# Design review: a minibinder for an Actinomycetospora polyketide cyclase family protein

The surface covered by the binder centred on one helix of the target, a polyketide cyclase/dehydrase/lipid transport protein from Actinomycetospora. That helix displayed a tryptophan and two leucines, bordered by arginines.

Target sequence: MRCEIAVDVDAVPEHVWAVLTDVIRWPAWTSVVREATLVGGGALALHGVVRLHLPRLPERTWRVGEFQTRRRRFTLHGEGLGGGASVRFALSTPEGGGGRTRVVITHERANRWRSALTRLTGRTVDGHLQTLAGDLKEHCETRRRAGIATAVPGASTAS

Starting binder, 65 residues in three helices: PGDLEMLQIALDYYYNEKYEQMSEEDRKLLRDAMEELKEYMEKGVVLSEDDVAFVREVYEEVKNQ

This is the structural model for those sequences.
């Protein structure tokens, strides 16, 4: 099962990428992530392990299975490498969109029972992802918040 | 109830209570999920902790109906 969410953000791809890949700061700008940690610290990278705690769900471990800085995309795999679910984030520049970024979030799930219950209960990871996408847009477009500049991924360690 | 039993109760709730109101796409998804659960029970599949927590949340909601 596949679901795709897209949002256009009035910020340059470098800024959006820096915000998005700084996963330990996600709780600061989105309500759908209560806590986020990188196991072993450092920056988000291929084979990295991210622990995310979403409301009403247990802490979930995600493994980075794709991470392409040049193409500005990465994939999180739930339940281990190549597990039953994946979420891909991909950035591009929309046509005529100088200074803008299109963020596409693709959610895939291999197991059918979880896809069914997520959809039927309205507890979709897709609903969380729609909120995340909207919060990302709002955060990146609100440049006056505390004068926070774009963090370089390697320089944005949680201090 | 056990983890797969909680999952069965949750799927059975939607099949018994909501099936006729669903789109055909949702009906197919639910039928496919129920078939998948039958396979899990036959093979003795062990759900991950994340899956168990999700199933429990849904089970608790449908149980309170």

Nothing here was measured; all structures and outcomes were predicted.

At the start, binder helix 1 laid L7, A10, L11 and Y14 along target W113, L117, L120 and T121. Helices 2 and 3 also covered this strip, and their acidic residues formed salt bridges with target R60, R114, R119 and R123. Each round mutated the best design so far, called the template.

## 1. E36F

Against the starting template, E36F was predicted to bind worse. Binder E36, in helix 2, had hydrogen-bonded to the backbone of target R112 and W113, where the target helix began. A carboxylate suits the exposed amides at a helix start, and phenylalanine cannot replace those bonds, which may explain why the variant could not be docked reliably. E36 stayed.

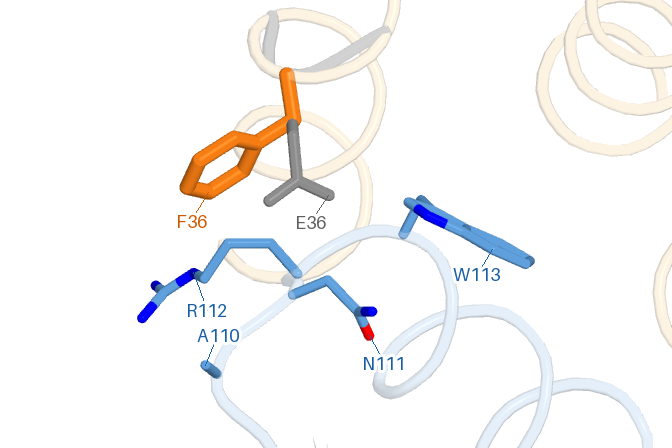
E36F laid onto the earlier pose near target N111, R112 and W113, with the old side chain gray, the new one orange and target residues blue. These views use one predicted model apiece and draw its polar contacts as dashes; a bond that most other predictions lack is treated as absent in the text.

## 2. A33S/E61W

Bearing A33S/E61W, the binder had unchanged predicted affinity. In helix 2, S33 kept alanine's contact with target W113 and added hydrogen bonds to the backbone of R112 and W113. In helix 3, W61 gave up the salt bridge to target R123 and found no lasting partner. Gain and loss may have cancelled, and neither mutation was kept.

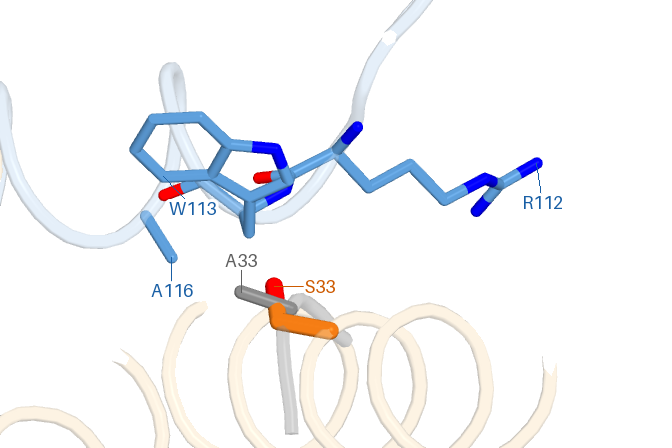
A33S beside target R112, W113 and A116.

## 3. F54Y

When F54Y was modelled, the complex was about as stable as before. Binder F54, in helix 3, had rested against target W113, R114, L117, T118 and R123. Tyrosine preserved most of that packing and hydrogen-bonded to the backbone of T118 and R123, while binder D50 lost its salt bridge to target R114. The site appeared to tolerate a hydroxyl without rewarding it, and the template stood.

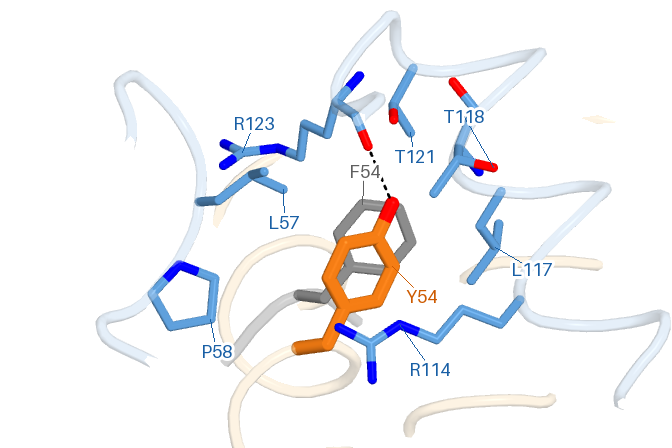
F54Y among target R114, L117, T118 and R123.

## 4. D26N/A33G

The D26N/A33G variant was expected to bind more tightly than the template. In helix 2, N26 exchanged a salt bridge with target R119 for a hydrogen bond and stayed against target L120. G33 only grazed target R112 and W113, while binder E36 gained packing against W113. Removing the methyl group may have let the helix settle closer, but neither mutation was tested alone. Both entered the template.

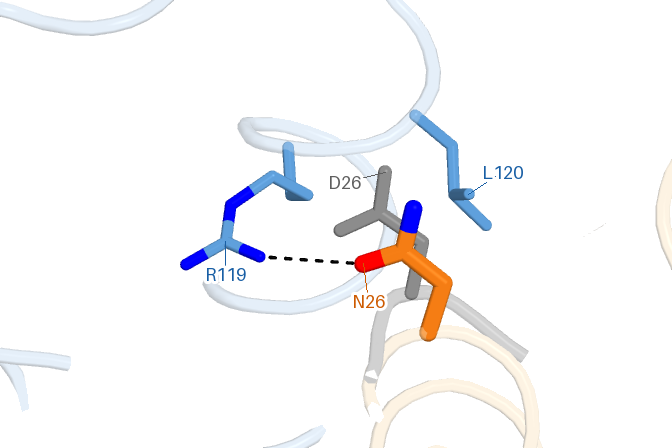
D26N beside target R119 and L120.

## 5. V46E

Relative to the template, V46E gave an equivalent binder in the prediction. This position, in the loop between binder helices 2 and 3, only brushed target L81 with either side chain. Elsewhere, binder E57 lost its salt bridge to target R123. The mutation was not adopted in this round.

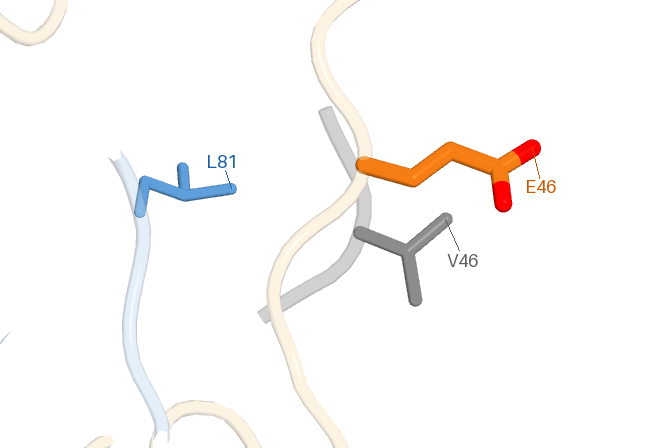
V46E near target L81.

## 6. Y40M

For predicted binding, Y40M was inconsequential. Binder Y40, in helix 2, had leaned on target W113, and methionine did likewise, suggesting that this contact did not require an aromatic ring. The template kept tyrosine.

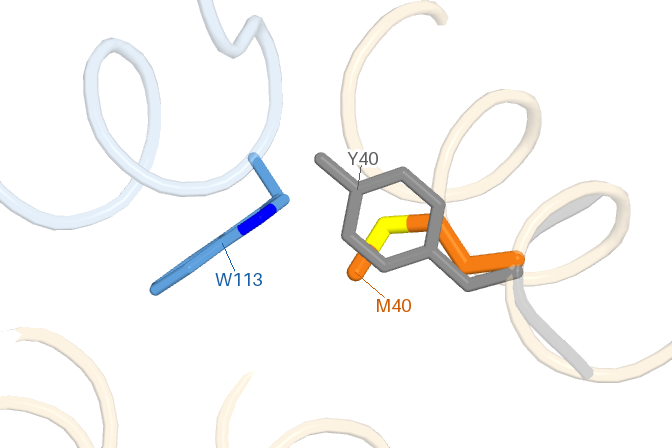
Y40M beside target W113, with the old binder laid onto the new pose.

## 7. E36K/F54R

Compared with the template, E36K/F54R was computed to bind far worse. Binder E36 had held the backbone of target R112 and W113, and F54 had packed against target L57, W113, R114, L117 and R123. The variant had no dependable binding position. Lysine cannot accept those hydrogen bonds, and both new positive charges probably clashed with the arginine-rich surface, though their shares could not be separated. The pair was dropped.

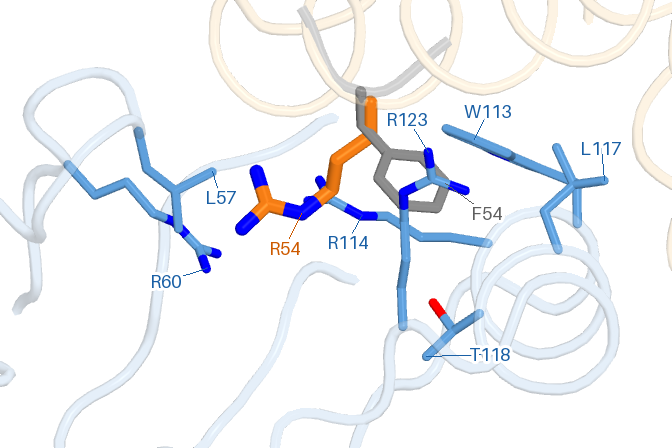
F54R laid onto the earlier pose near target W113, R114, L117 and R123.

## 8. Y14N/Y40T

With Y14N/Y40T, the binder was predicted to hold the target much less strongly. Binder Y14, in helix 1, had covered target L117, L120 and T121, and Y40 had touched target W113. No convincing complex emerged with the smaller polar residues, which presumably left too much of the hydrophobic strip uncovered. Both tyrosines remained.

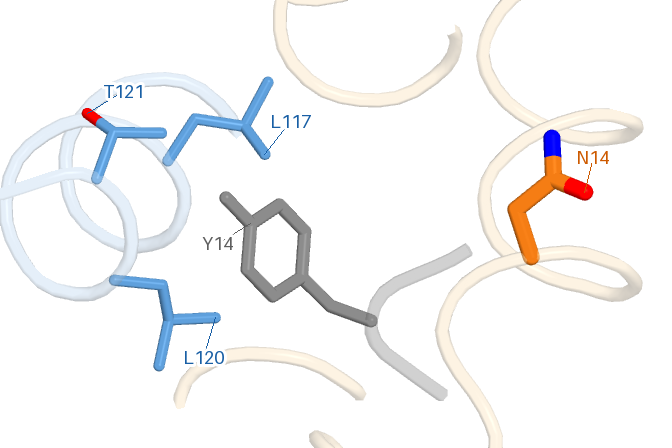
Y14N laid onto the earlier pose beside target L117, L120 and T121.

## 9. Y40D/A53S

Modelling Y40D/A53S left the stability of the complex essentially unaffected. Binder D40 scarcely reached target W113, and position 53 in helix 3 had no persistent contact as alanine or serine. Packing from position 40 therefore looked dispensable, pointing to Y14N as the likelier cause of the loss in round 8. The template was unchanged.

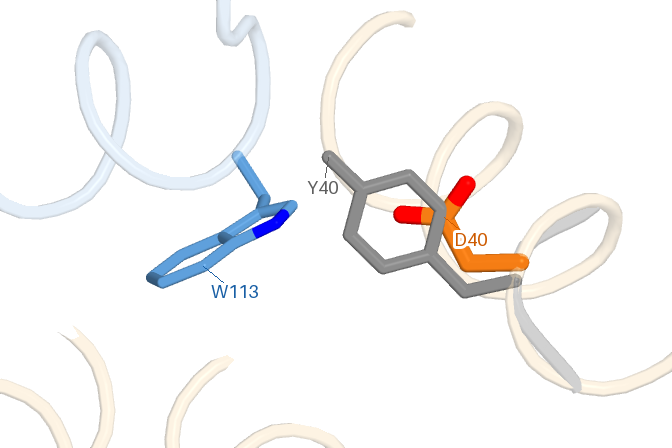
Y40D near target W113, with the old binder laid onto the new pose.

## 10. A10F/V58E

The A10F/V58E variant was expected to bind far more weakly than the template. Binder A10 in helix 1 and V58 in helix 3 had converged on target L117, with V58 also touching T121. The variant could not be placed with confidence. Phenylalanine may have overfilled a small space, or glutamate may have buried a charge in nonpolar surroundings. Neither was retained.

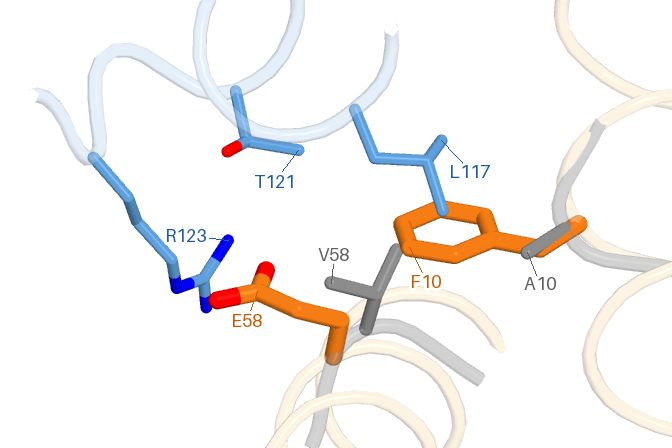
V58E and A10F laid onto the earlier pose near target L117, T121 and R123.

## 11. E57L

Relative to the template, E57L made a better predicted binder. Binder E57, in helix 3, had both packed against target R123 and formed a salt bridge with it. Leucine kept only the packing, and binder N26 gained packing against target R119. Arginine has a nonpolar stem, and covering it may have been worth more here than an exposed ion pair. E57L was carried forward.

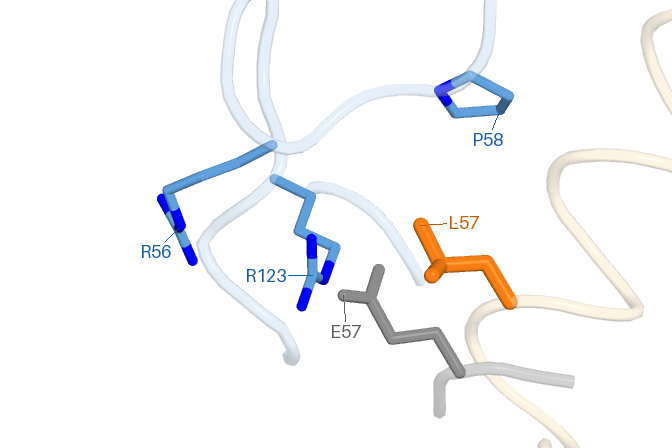
E57L near target R56, P58 and R123.

## 12. L7Y/D50Q

For computed binding, L7Y/D50Q was very harmful. Binder L7 in helix 1 had sat against target W113, and D50 in helix 3 against target R60. The variant gave no trustworthy arrangement of the two proteins. Crowding at the tryptophan and loss of negative charge near the arginine were both plausible causes. The template kept L7 and D50.

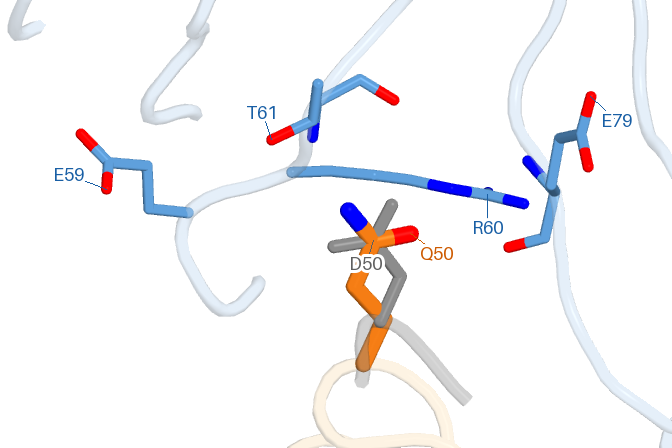
D50Q near target E59, R60, T61 and E79.

## 13. V46K/L57E

Set against the template, V46K/L57E came out worse in predicted binding. Binder K46 lost the loop's faint contact with target L81, the restored E57 only skimmed target P58 and R123, and binder N26 no longer packed against target R119. This fitted a reversal of round 11, although the lysine may have contributed. The pair was discarded.

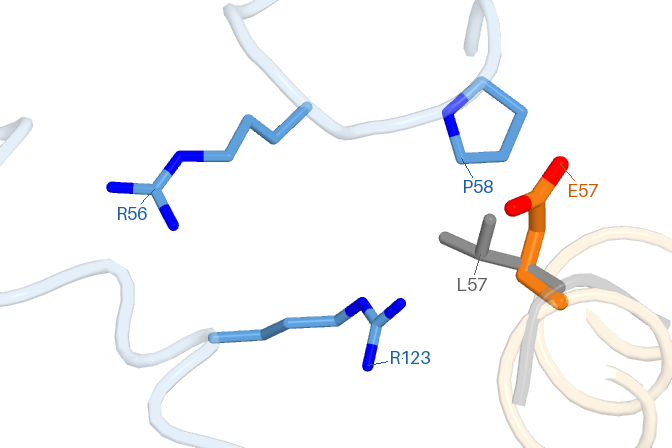
L57E near target R56, P58 and R123.

## 14. Y14E

Carrying Y14E, the binder was predicted to bind much less strongly. Glutamate kept none of the ring's contacts with target L117, L120 and T121. The interface also shifted: binder L7 and L11 left target W113 and L117, binder L37 and M34 met those residues instead, and N26 lost its hydrogen bond to target R119. Y14 thus appeared to anchor helix 1, and it stayed.

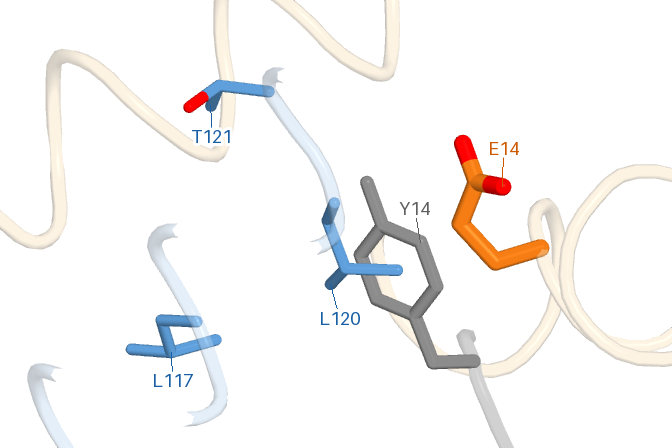
Y14E beside target L117, L120 and T121.

## 15. Y14D

When Y14D was modelled, the complex was destabilized. Binder D14 touched target L120 but lost L117 and T121, while binder V58 also came off L117. Why aspartate cost less than glutamate was uncertain, though helix 1 kept more of its contacts. Every replacement tried here was consistent with a need for a large, mostly nonpolar side chain, and the template stood.

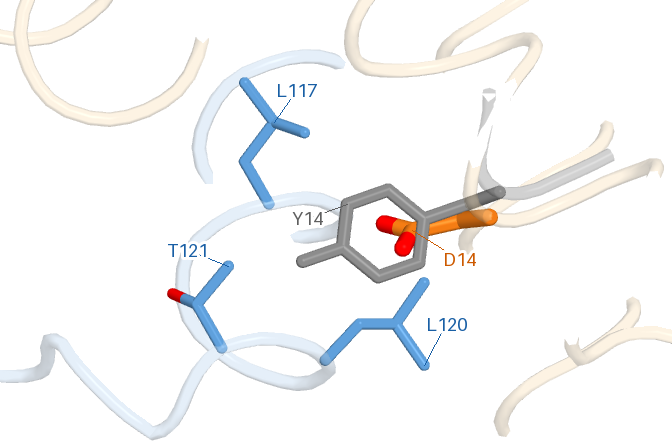
Y14D beside target L117, L120 and T121.

## 16. V46E

On the current template, V46E was expected to tighten binding greatly. Binder E46 still only brushed target L81, but its neighbours engaged that loop: binder L47 packed against L81, and D51 met target G80 and hydrogen-bonded to the L81 backbone. The benefit therefore seemed indirect, perhaps through a shift in the binder loop. The same mutation had been neutral in round 5, on a template that differed only in lacking E57L, so its effect appeared to depend on that background. V46E was kept.

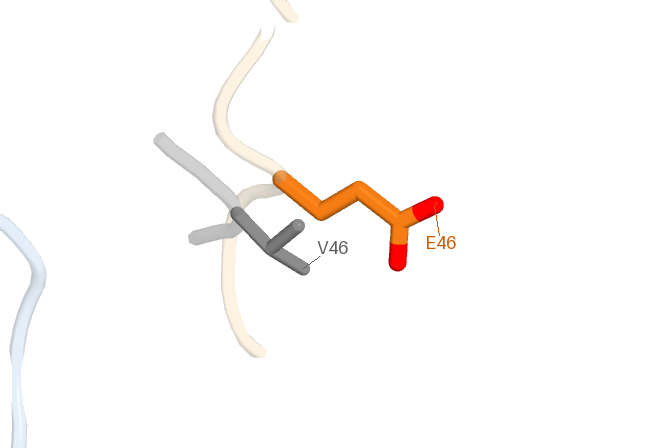
V46E, with no target residue close enough to be drawn.

## 17. E42K/E49K

Relative to the template, E42K/E49K improved predicted binding. Neither position 42 in binder helix 2 nor position 49 in helix 3 held a stable target contact before or after. Binder L29 gained packing against target R112, but the contacts did not clearly explain the improvement. Both mutations were adopted.

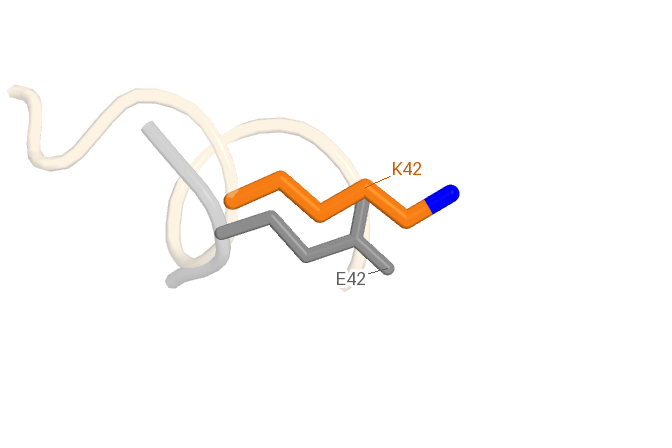
E42K, with no target residue near enough to be shown.

## The resulting design and what the target wanted

The best design carried D26N/A33G/E42K/V46E/E49K/E57L. It was predicted to bind far better than the start, with a confidently modelled interface.

Final sequence: PGDLEMLQIALDYYYNEKYEQMSEENRKLLRDGMEELKEYMKKGVELSKDDVAFVRLVYEEVKNQ

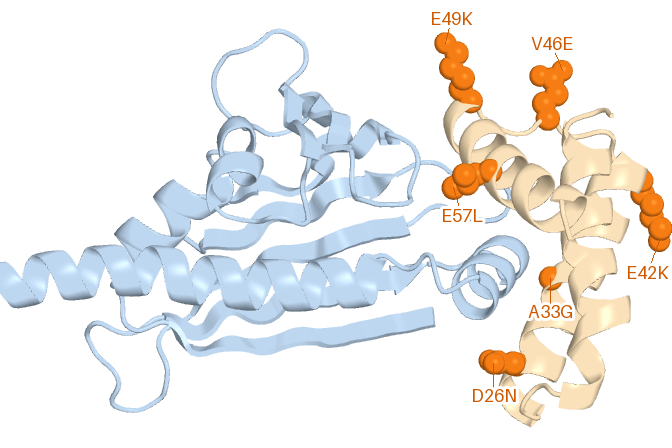
The whole final complex, with the target pale blue, the binder pale orange and side chains that differ from the start as orange spheres.

The predictions favored a nonpolar cover over target W113, L117, L120 and T121. The clearest requirement was a large side chain such as tyrosine at binder position 14. Paired mutations also supported keeping leucine at 7, a small residue at 10, valine at 58 and an aromatic ring at 54, where phenylalanine and tyrosine both served. Position 40 was permissive.

Around that core, the favored binder had E36 accepting backbone hydrogen bonds at the start of the target helix, N26 together with G33, leucine at 57 against target R123, and acidic D50 and D51 near target R60 and R114. With binder L57 present, glutamate at 46 favored engagement of the target loop at G80 and L81. The predictions argued against charged or small polar residues in the core, and against phenylalanine at 36. Less certainly, because these changes came in pairs, they also disfavored extra bulk at 7 or 10 and positive charge at 36 or 54.